# Fitting a minibinder to a CpXC domain

A phenylalanine, next to last in the target chain, offers its aromatic ring to a binder along with nearby isoleucines and charged side chains. The target is a CpXC domain-containing protein from Thermococcus sp. 21S7, and the binder is a 70-residue, three-helix design.

Target sequence: MSSSFVECKILSIKVPVKCLKCGNTFEVDAWIADEQTTEIKDMGPEVQRIIEYDGECPKCGNHLYFEIYSWEYPPGFLEEIEIDHKEGIDFT

Starting binder: SIEEERAILIIMRHYAKQMLAQPNLSPARRAFYRSNAEMYEEELREIANGQGAAVLALMARRRARRRQRQ

Predicted complex (target, then binder):
């Protein structure tokens, strides 16, 4: 067993959001749509993830969407997130 | 903008806390995710307490460091 990272345990993360149409705040289940090792360095791999949500506000039905990139390096250290795109939503 | 960076910290804190909840996390990874969650929460408090400029500078530095790693 030469690989040291465990990648299949989490398929989604909960993200706190606010619907911009009605102001309702709640958590959504955003899924990890992609996961790539972008580089392998002294302390292990740098992992990039794409985290997406596409759904509707449970109170008003407004369309909600976001796409987020995250970078983890060394393993266990979430160094950066970039909000690539969002519609109808803000983060609380 | 401070509002955008605040949103990023909120997401990072929730992400770290959810990763921390994994059942078979190595002690080293658990310690990292716990430390990350505490760091992001403190940075959010600093923004709320008017120290946002220092937090923005720190976040920009972390972002620049990642880009240099290629």
């Amino acid at each position: 067993m030469s690989s040291s990272f465990v990648e299949c345990k989490i398929l989604s993360i909960k993200v706190p959001v606010k619907c911009l149409k009605c102001g309702n705040t709640f958590e959504v289940d955003a899924w990890i749509a992609d996961e790539q090792t972008t580089e392998i360095k002294d302390m292990g791999p740098e992992v990039q993830r794409i985290i997406e949500y596409d759904g509707e506000c449970p109170k008003c039905g407004n369309h909600l969407y976001f796409e987020i990139y995250s970078w983890e390096y060394p393993p266990g250290f979430l160094e950066e997130i970039e909000i690539d795109h969002k519609e109808g939503i803000d983060f609380t | 903008s401070i509002e955008e960076e605040r949103a990023i910290l909120i997401i990072m804190r929730h992400y770290a806390k959810q990763m921390l909840a994994q059942p078979n996390l190595s002690p080293a990874r658990r310690a990292f995710y716990r430390s990350n969650a505490e760091m992001y929460e403190e940075e959010l408090r600093e923004i709320a307490n008017g120290q946002g400029a220092a937090v923005l500078a720190l976040m920009a530095r972390r972002r620049a460091r990642r880009r240099q790693r290629q």

Nobody has measured binding here: every structure and outcome comes from computation. Each round alters the working design, the best one so far. Changes are always to the binder, and residues of the target are marked as such.

## Round 1: R63K

Can lysine stand in for arginine at position 63, in helix 3?

Prediction: Predicted affinity holds steady. R63 lies against target E80 and forms a salt bridge with it. Lysine keeps the contact without the bridge, at no evident cost. The working design retains R63.

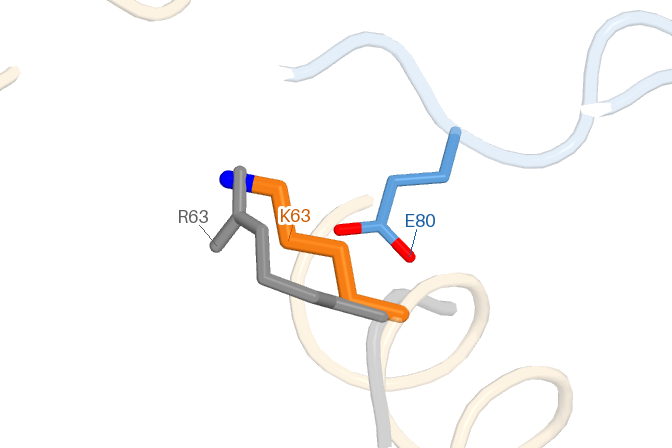
R63K beside target E80, with the old side chain gray, the new one orange and target residues blue. Only one of the repeated predictions is pictured each time, with dashes for its possible hydrogen bonds; the text goes by what most predictions agree on, which may be fewer bonds.

## Round 2: I11D

What happens when I11, in helix 1, becomes aspartate?

Prediction: The change is computed to be unfavorable. I11 nestles among target I68, I81, I83 and F91. The variant cannot be placed reliably, so its contacts are uncertain, but burying a charge among these oily side chains is probably costly. I11 stays.

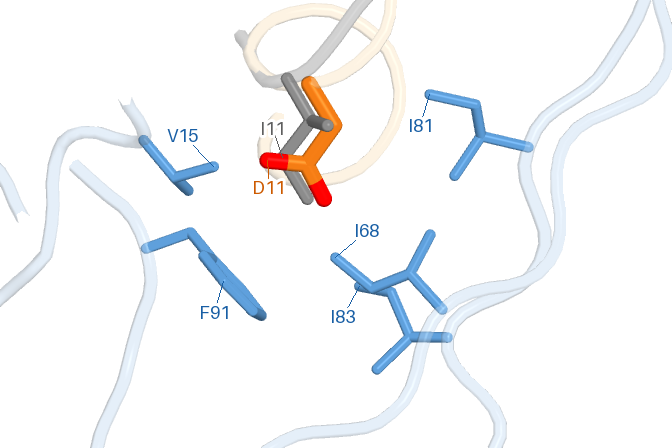
I11D laid onto the earlier design's pose, with target V15, I68, I81, I83 and F91.

## Round 3: Y40W

How does a larger ring fare at position 40, in helix 2?

Prediction: The computed effect is neutral. Y40 hydrogen-bonds to the backbone of target L78, which tryptophan only grazes. Binder N36 shifts its backbone hydrogen bond from target G76 to L78, perhaps compensating. Y40 is kept.

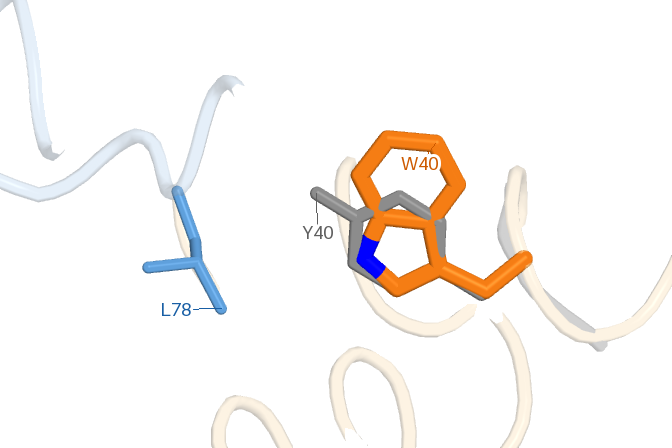
Y40W beside target L78.

## Round 4: R62H

What does histidine do in place of R62, in helix 3?

Prediction: The modelled complex is about as stable as before. Arginine brushes target E79 and histidine brushes target E80, so neither seems to contribute much. R62 remains.

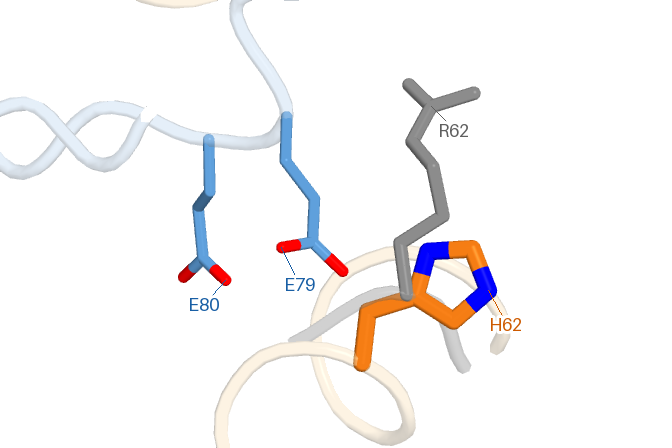
R62H with target E79 and E80.

## Round 5: Q70E

Does a negative charge on the binder's last residue matter?

Prediction: Predicted affinity hardly moves. Q70 only skims target E39, and glutamate finds no lasting partner. The change is set aside.

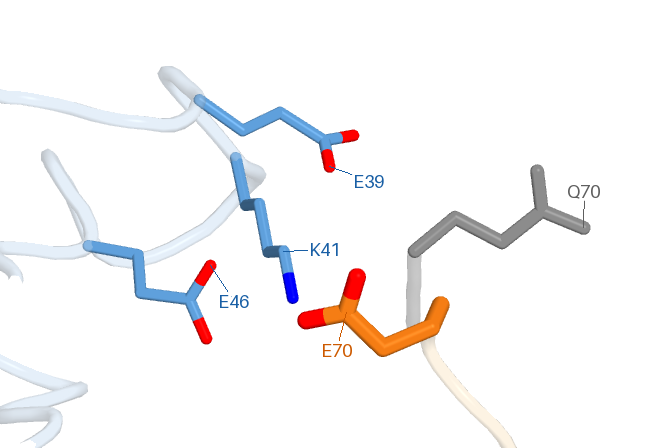
Q70E with target E39, K41 and E46.

## Round 6: Q22M/N24D

What follows from altering the loop after helix 1 with Q22M/N24D?

Prediction: Together the changes are computed to be neutral. Q22 rests against target I10, whereas methionine rests against target K9. N24's faint contact with that lysine disappears with aspartate, despite the opposite charges. Neither change is kept.

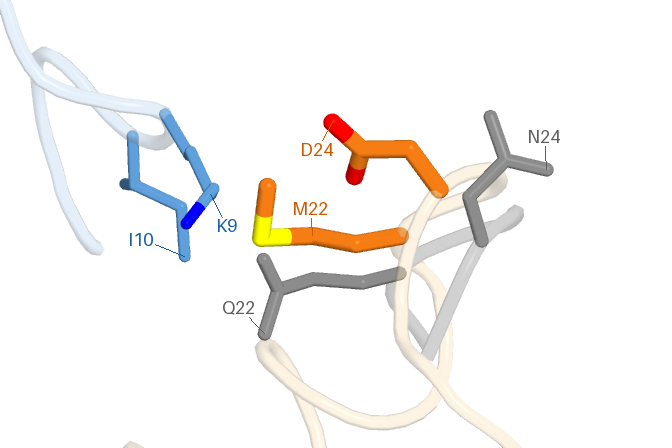
Q22M/N24D with target K9 and I10.

## Round 7: R6K

Is lysine any different from arginine at position 6, in helix 1?

Prediction: No real difference in affinity is predicted. R6 just reaches target T92, and lysine has no consistent contact, so there is little to lose. R6 stays.

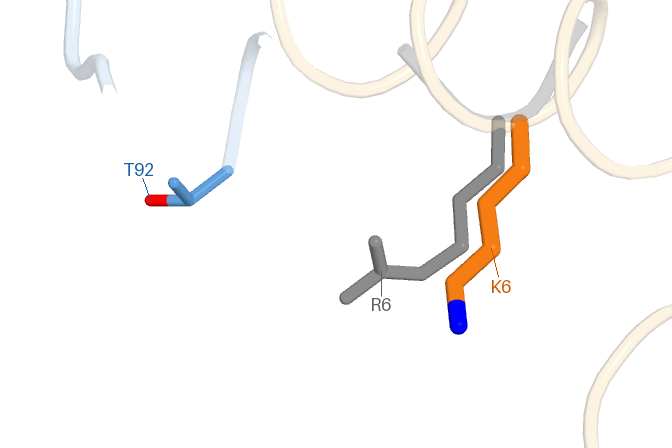
R6K near target T92.

## Round 8: Q22M/R29Q

What if Q22M in the loop comes with R29Q in helix 2?

Prediction: The pair leaves predicted affinity level. Methionine only brushes target K9 and I10, loosening Q22's contact with the latter. R29 lies against target P75, while glutamine grazes target G76. The working design is unchanged.

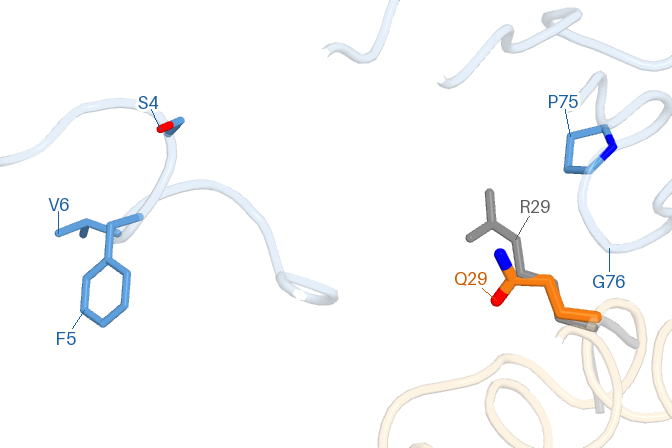
R29Q with target S4, F5, V6, P75 and G76.

## Round 9: H14Q

How does glutamine compare with H14, in helix 1?

Prediction: The two are computed to be roughly equivalent. Both lie against target P16. Glutamine adds a hydrogen bond to the backbone of target K14, but binder Q18 loses its own bond there, which may cancel the gain. H14 is retained.

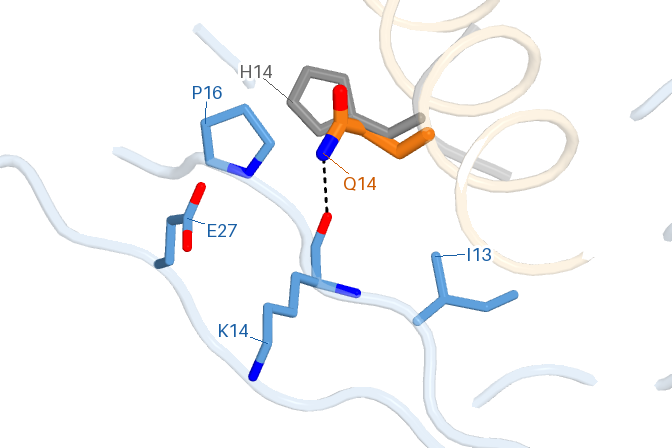
H14Q with target I13, K14, P16 and E27.

## Round 10: A7E

What does glutamate do at position 7, where helix 1 meets target F91?

Prediction: Predicted affinity rises sharply. Alanine simply touches the phenylalanine. Glutamate preserves that contact, hydrogen-bonds to the F91 backbone and forms a salt bridge with target K86. These additions apparently outweigh the like charge of nearby target D90. In helix 2, binder Y33 also gains contacts with target G76 and L78. A7E enters the working design.

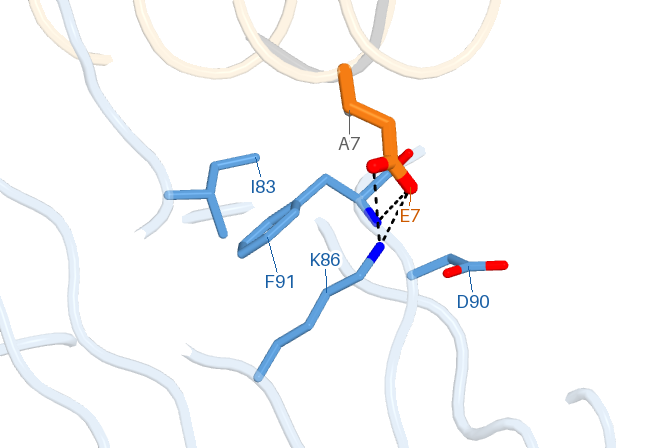
A7E with target I83, K86, D90 and F91.

## Round 11: A28G/R29Q

What comes of the neighboring changes A28G/R29Q in helix 2?

Prediction: The pair is predicted to stabilize the complex. Position 28 stays clear of the target as either residue, and glutamine lies against target P75 and G76 just as arginine does. The contacts do not explain the gain, and neither change can be credited alone. Both are carried forward.

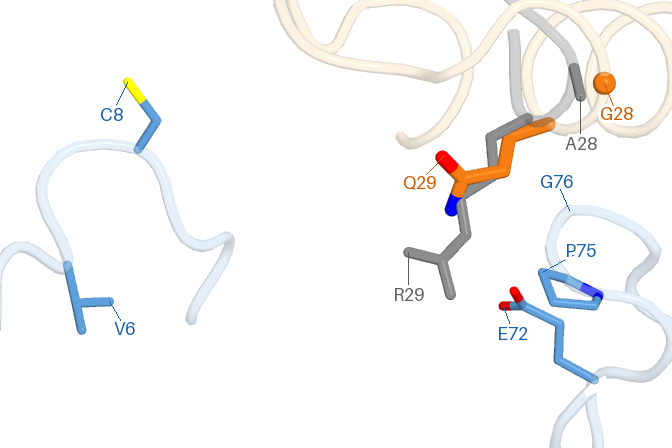
A28G/R29Q with target V6, C8, E72, P75 and G76.

## Round 12: Y15H

How does a smaller, more polar ring fare at position 15, in helix 1?

Prediction: Y15H is computed to be favorable. Tyrosine contacts target I13, I51, S70 and L78 and hydrogen-bonds to target R49 and S70. Histidine keeps only L78. Elsewhere, however, binder I10 reaches target F91, and binder Q29 gains a hydrogen bond to the backbone of target G76 and a contact with target F77. The new ring may let the helices settle differently. H15 is adopted.

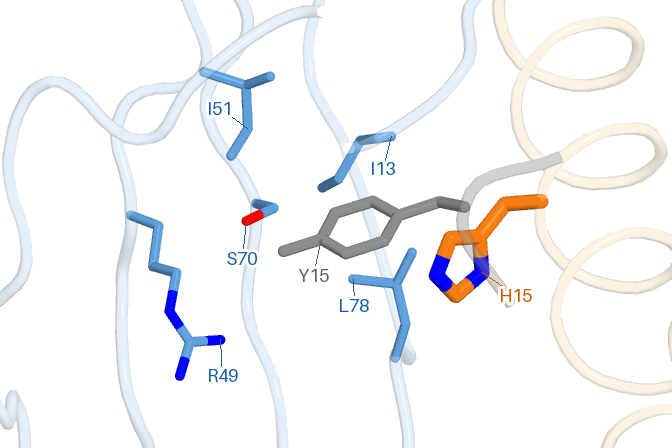
Y15H with target I13, R49, I51, S70 and L78.

## Round 13: H15V/R69F

What happens with hydrophobic residues in both helix 1 and helix 3, as H15V/R69F?

Prediction: Predicted affinity falls steeply. Valine still touches target L78. R69 grazes target K41 and E79, and phenylalanine only K41. Binder Q29 loses its new contacts, and binder H14 loses a hydrogen bond to target E27. These losses may matter, but the blame cannot be divided between the changes. Both are dropped.

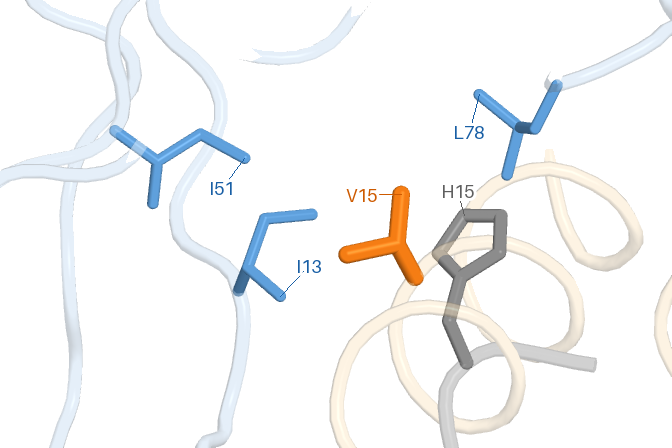
H15V with target I13, I51 and L78.

## Round 14: R63A/R69T

What is the effect of removing two arginines from helix 3 with R63A/R69T?

Prediction: This combination is predicted to destabilize the complex. Alanine gives up the salt bridge to target E80 and scarcely reaches that residue. Threonine brushes target K41 but loses R69's slight contact with target E79. Lysine is tolerated without the bridge in round 1, so lost positive charge near these glutamates is a likelier cause, though neither change is isolated. Both arginines stay.

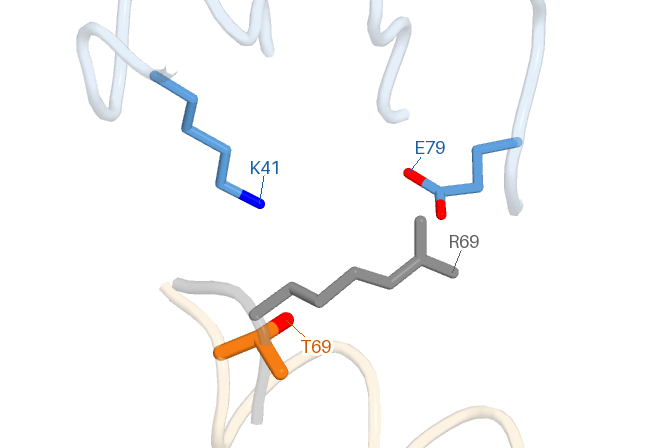
R69T with target K41 and E79.

## Round 15: I2V

Does shortening I2, at the start of helix 1, have an effect?

Prediction: Computed affinity is essentially unchanged. Neither isoleucine nor valine engages the target, and the working design keeps I2.

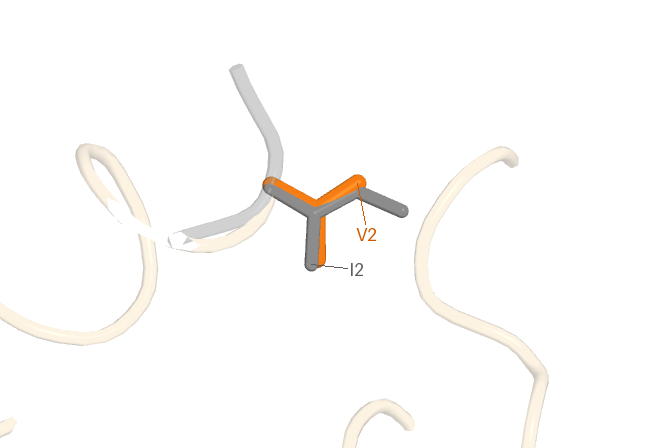
I2V, with no target residue close enough to draw.

## Round 16: E46L

What does leucine do in place of the binder's E46, in helix 2?

Prediction: The change is computed to be strongly unfavorable. Neither residue holds a contact with the target, so direct interactions offer no explanation. Further along the helix, Q29 lets go of target G76 and F77, and F32 of target L78, suggesting an indirect effect on how the helix sits. E46 is kept.

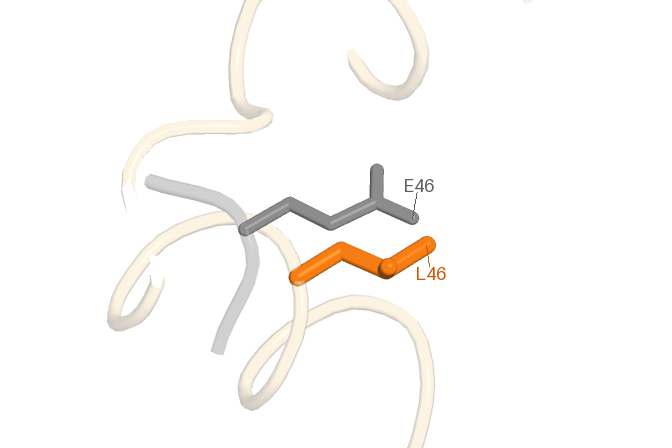
E46L, with no target residue close enough to draw.

## What the target asks of a binder

The best design is the one from round 12, carrying A7E/Y15H/A28G/R29Q. Its predicted affinity is far above that of the start, and its interface is modelled with confidence.

Final binder: SIEEEREILIIMRHHAKQMLAQPNLSPGQRAFYRSNAEMYEEELREIANGQGAAVLALMARRRARRRQRQ

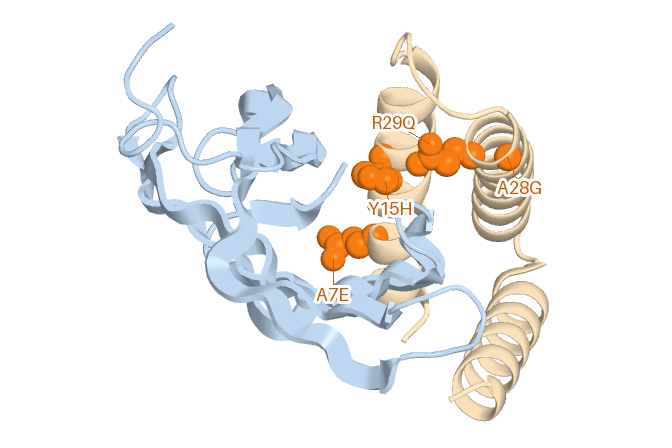
The final complex, with the target pale blue, the binder pale orange and side chains that differ from the start as orange spheres.

The predictions favor a hydrophobic face on helix 1, where I8, I10, I11 and M12 together cover target L78, I81, I83 and F91. Beside that face, they favor glutamate at position 7, reaching target K86 and the F91 backbone, and histidine over tyrosine at 15. H14 and Q18 add hydrogen bonds to target E27 and K14, respectively.

In helix 2, the favored design pairs G28 with Q29. The polar groups of Q29 and Y33 bond to the target backbone at G76, with Y33 also reaching L78, while the ring of F32 covers target F77 and L78. In helix 3, the predictions favor positive side chains facing target E79 and E80, supplied by R63, R66 and R67.

The changes they disfavor are aspartate at position 11, the pairs H15V/R69F and R63A/R69T, and leucine at 46, even though that position lies outside the interface.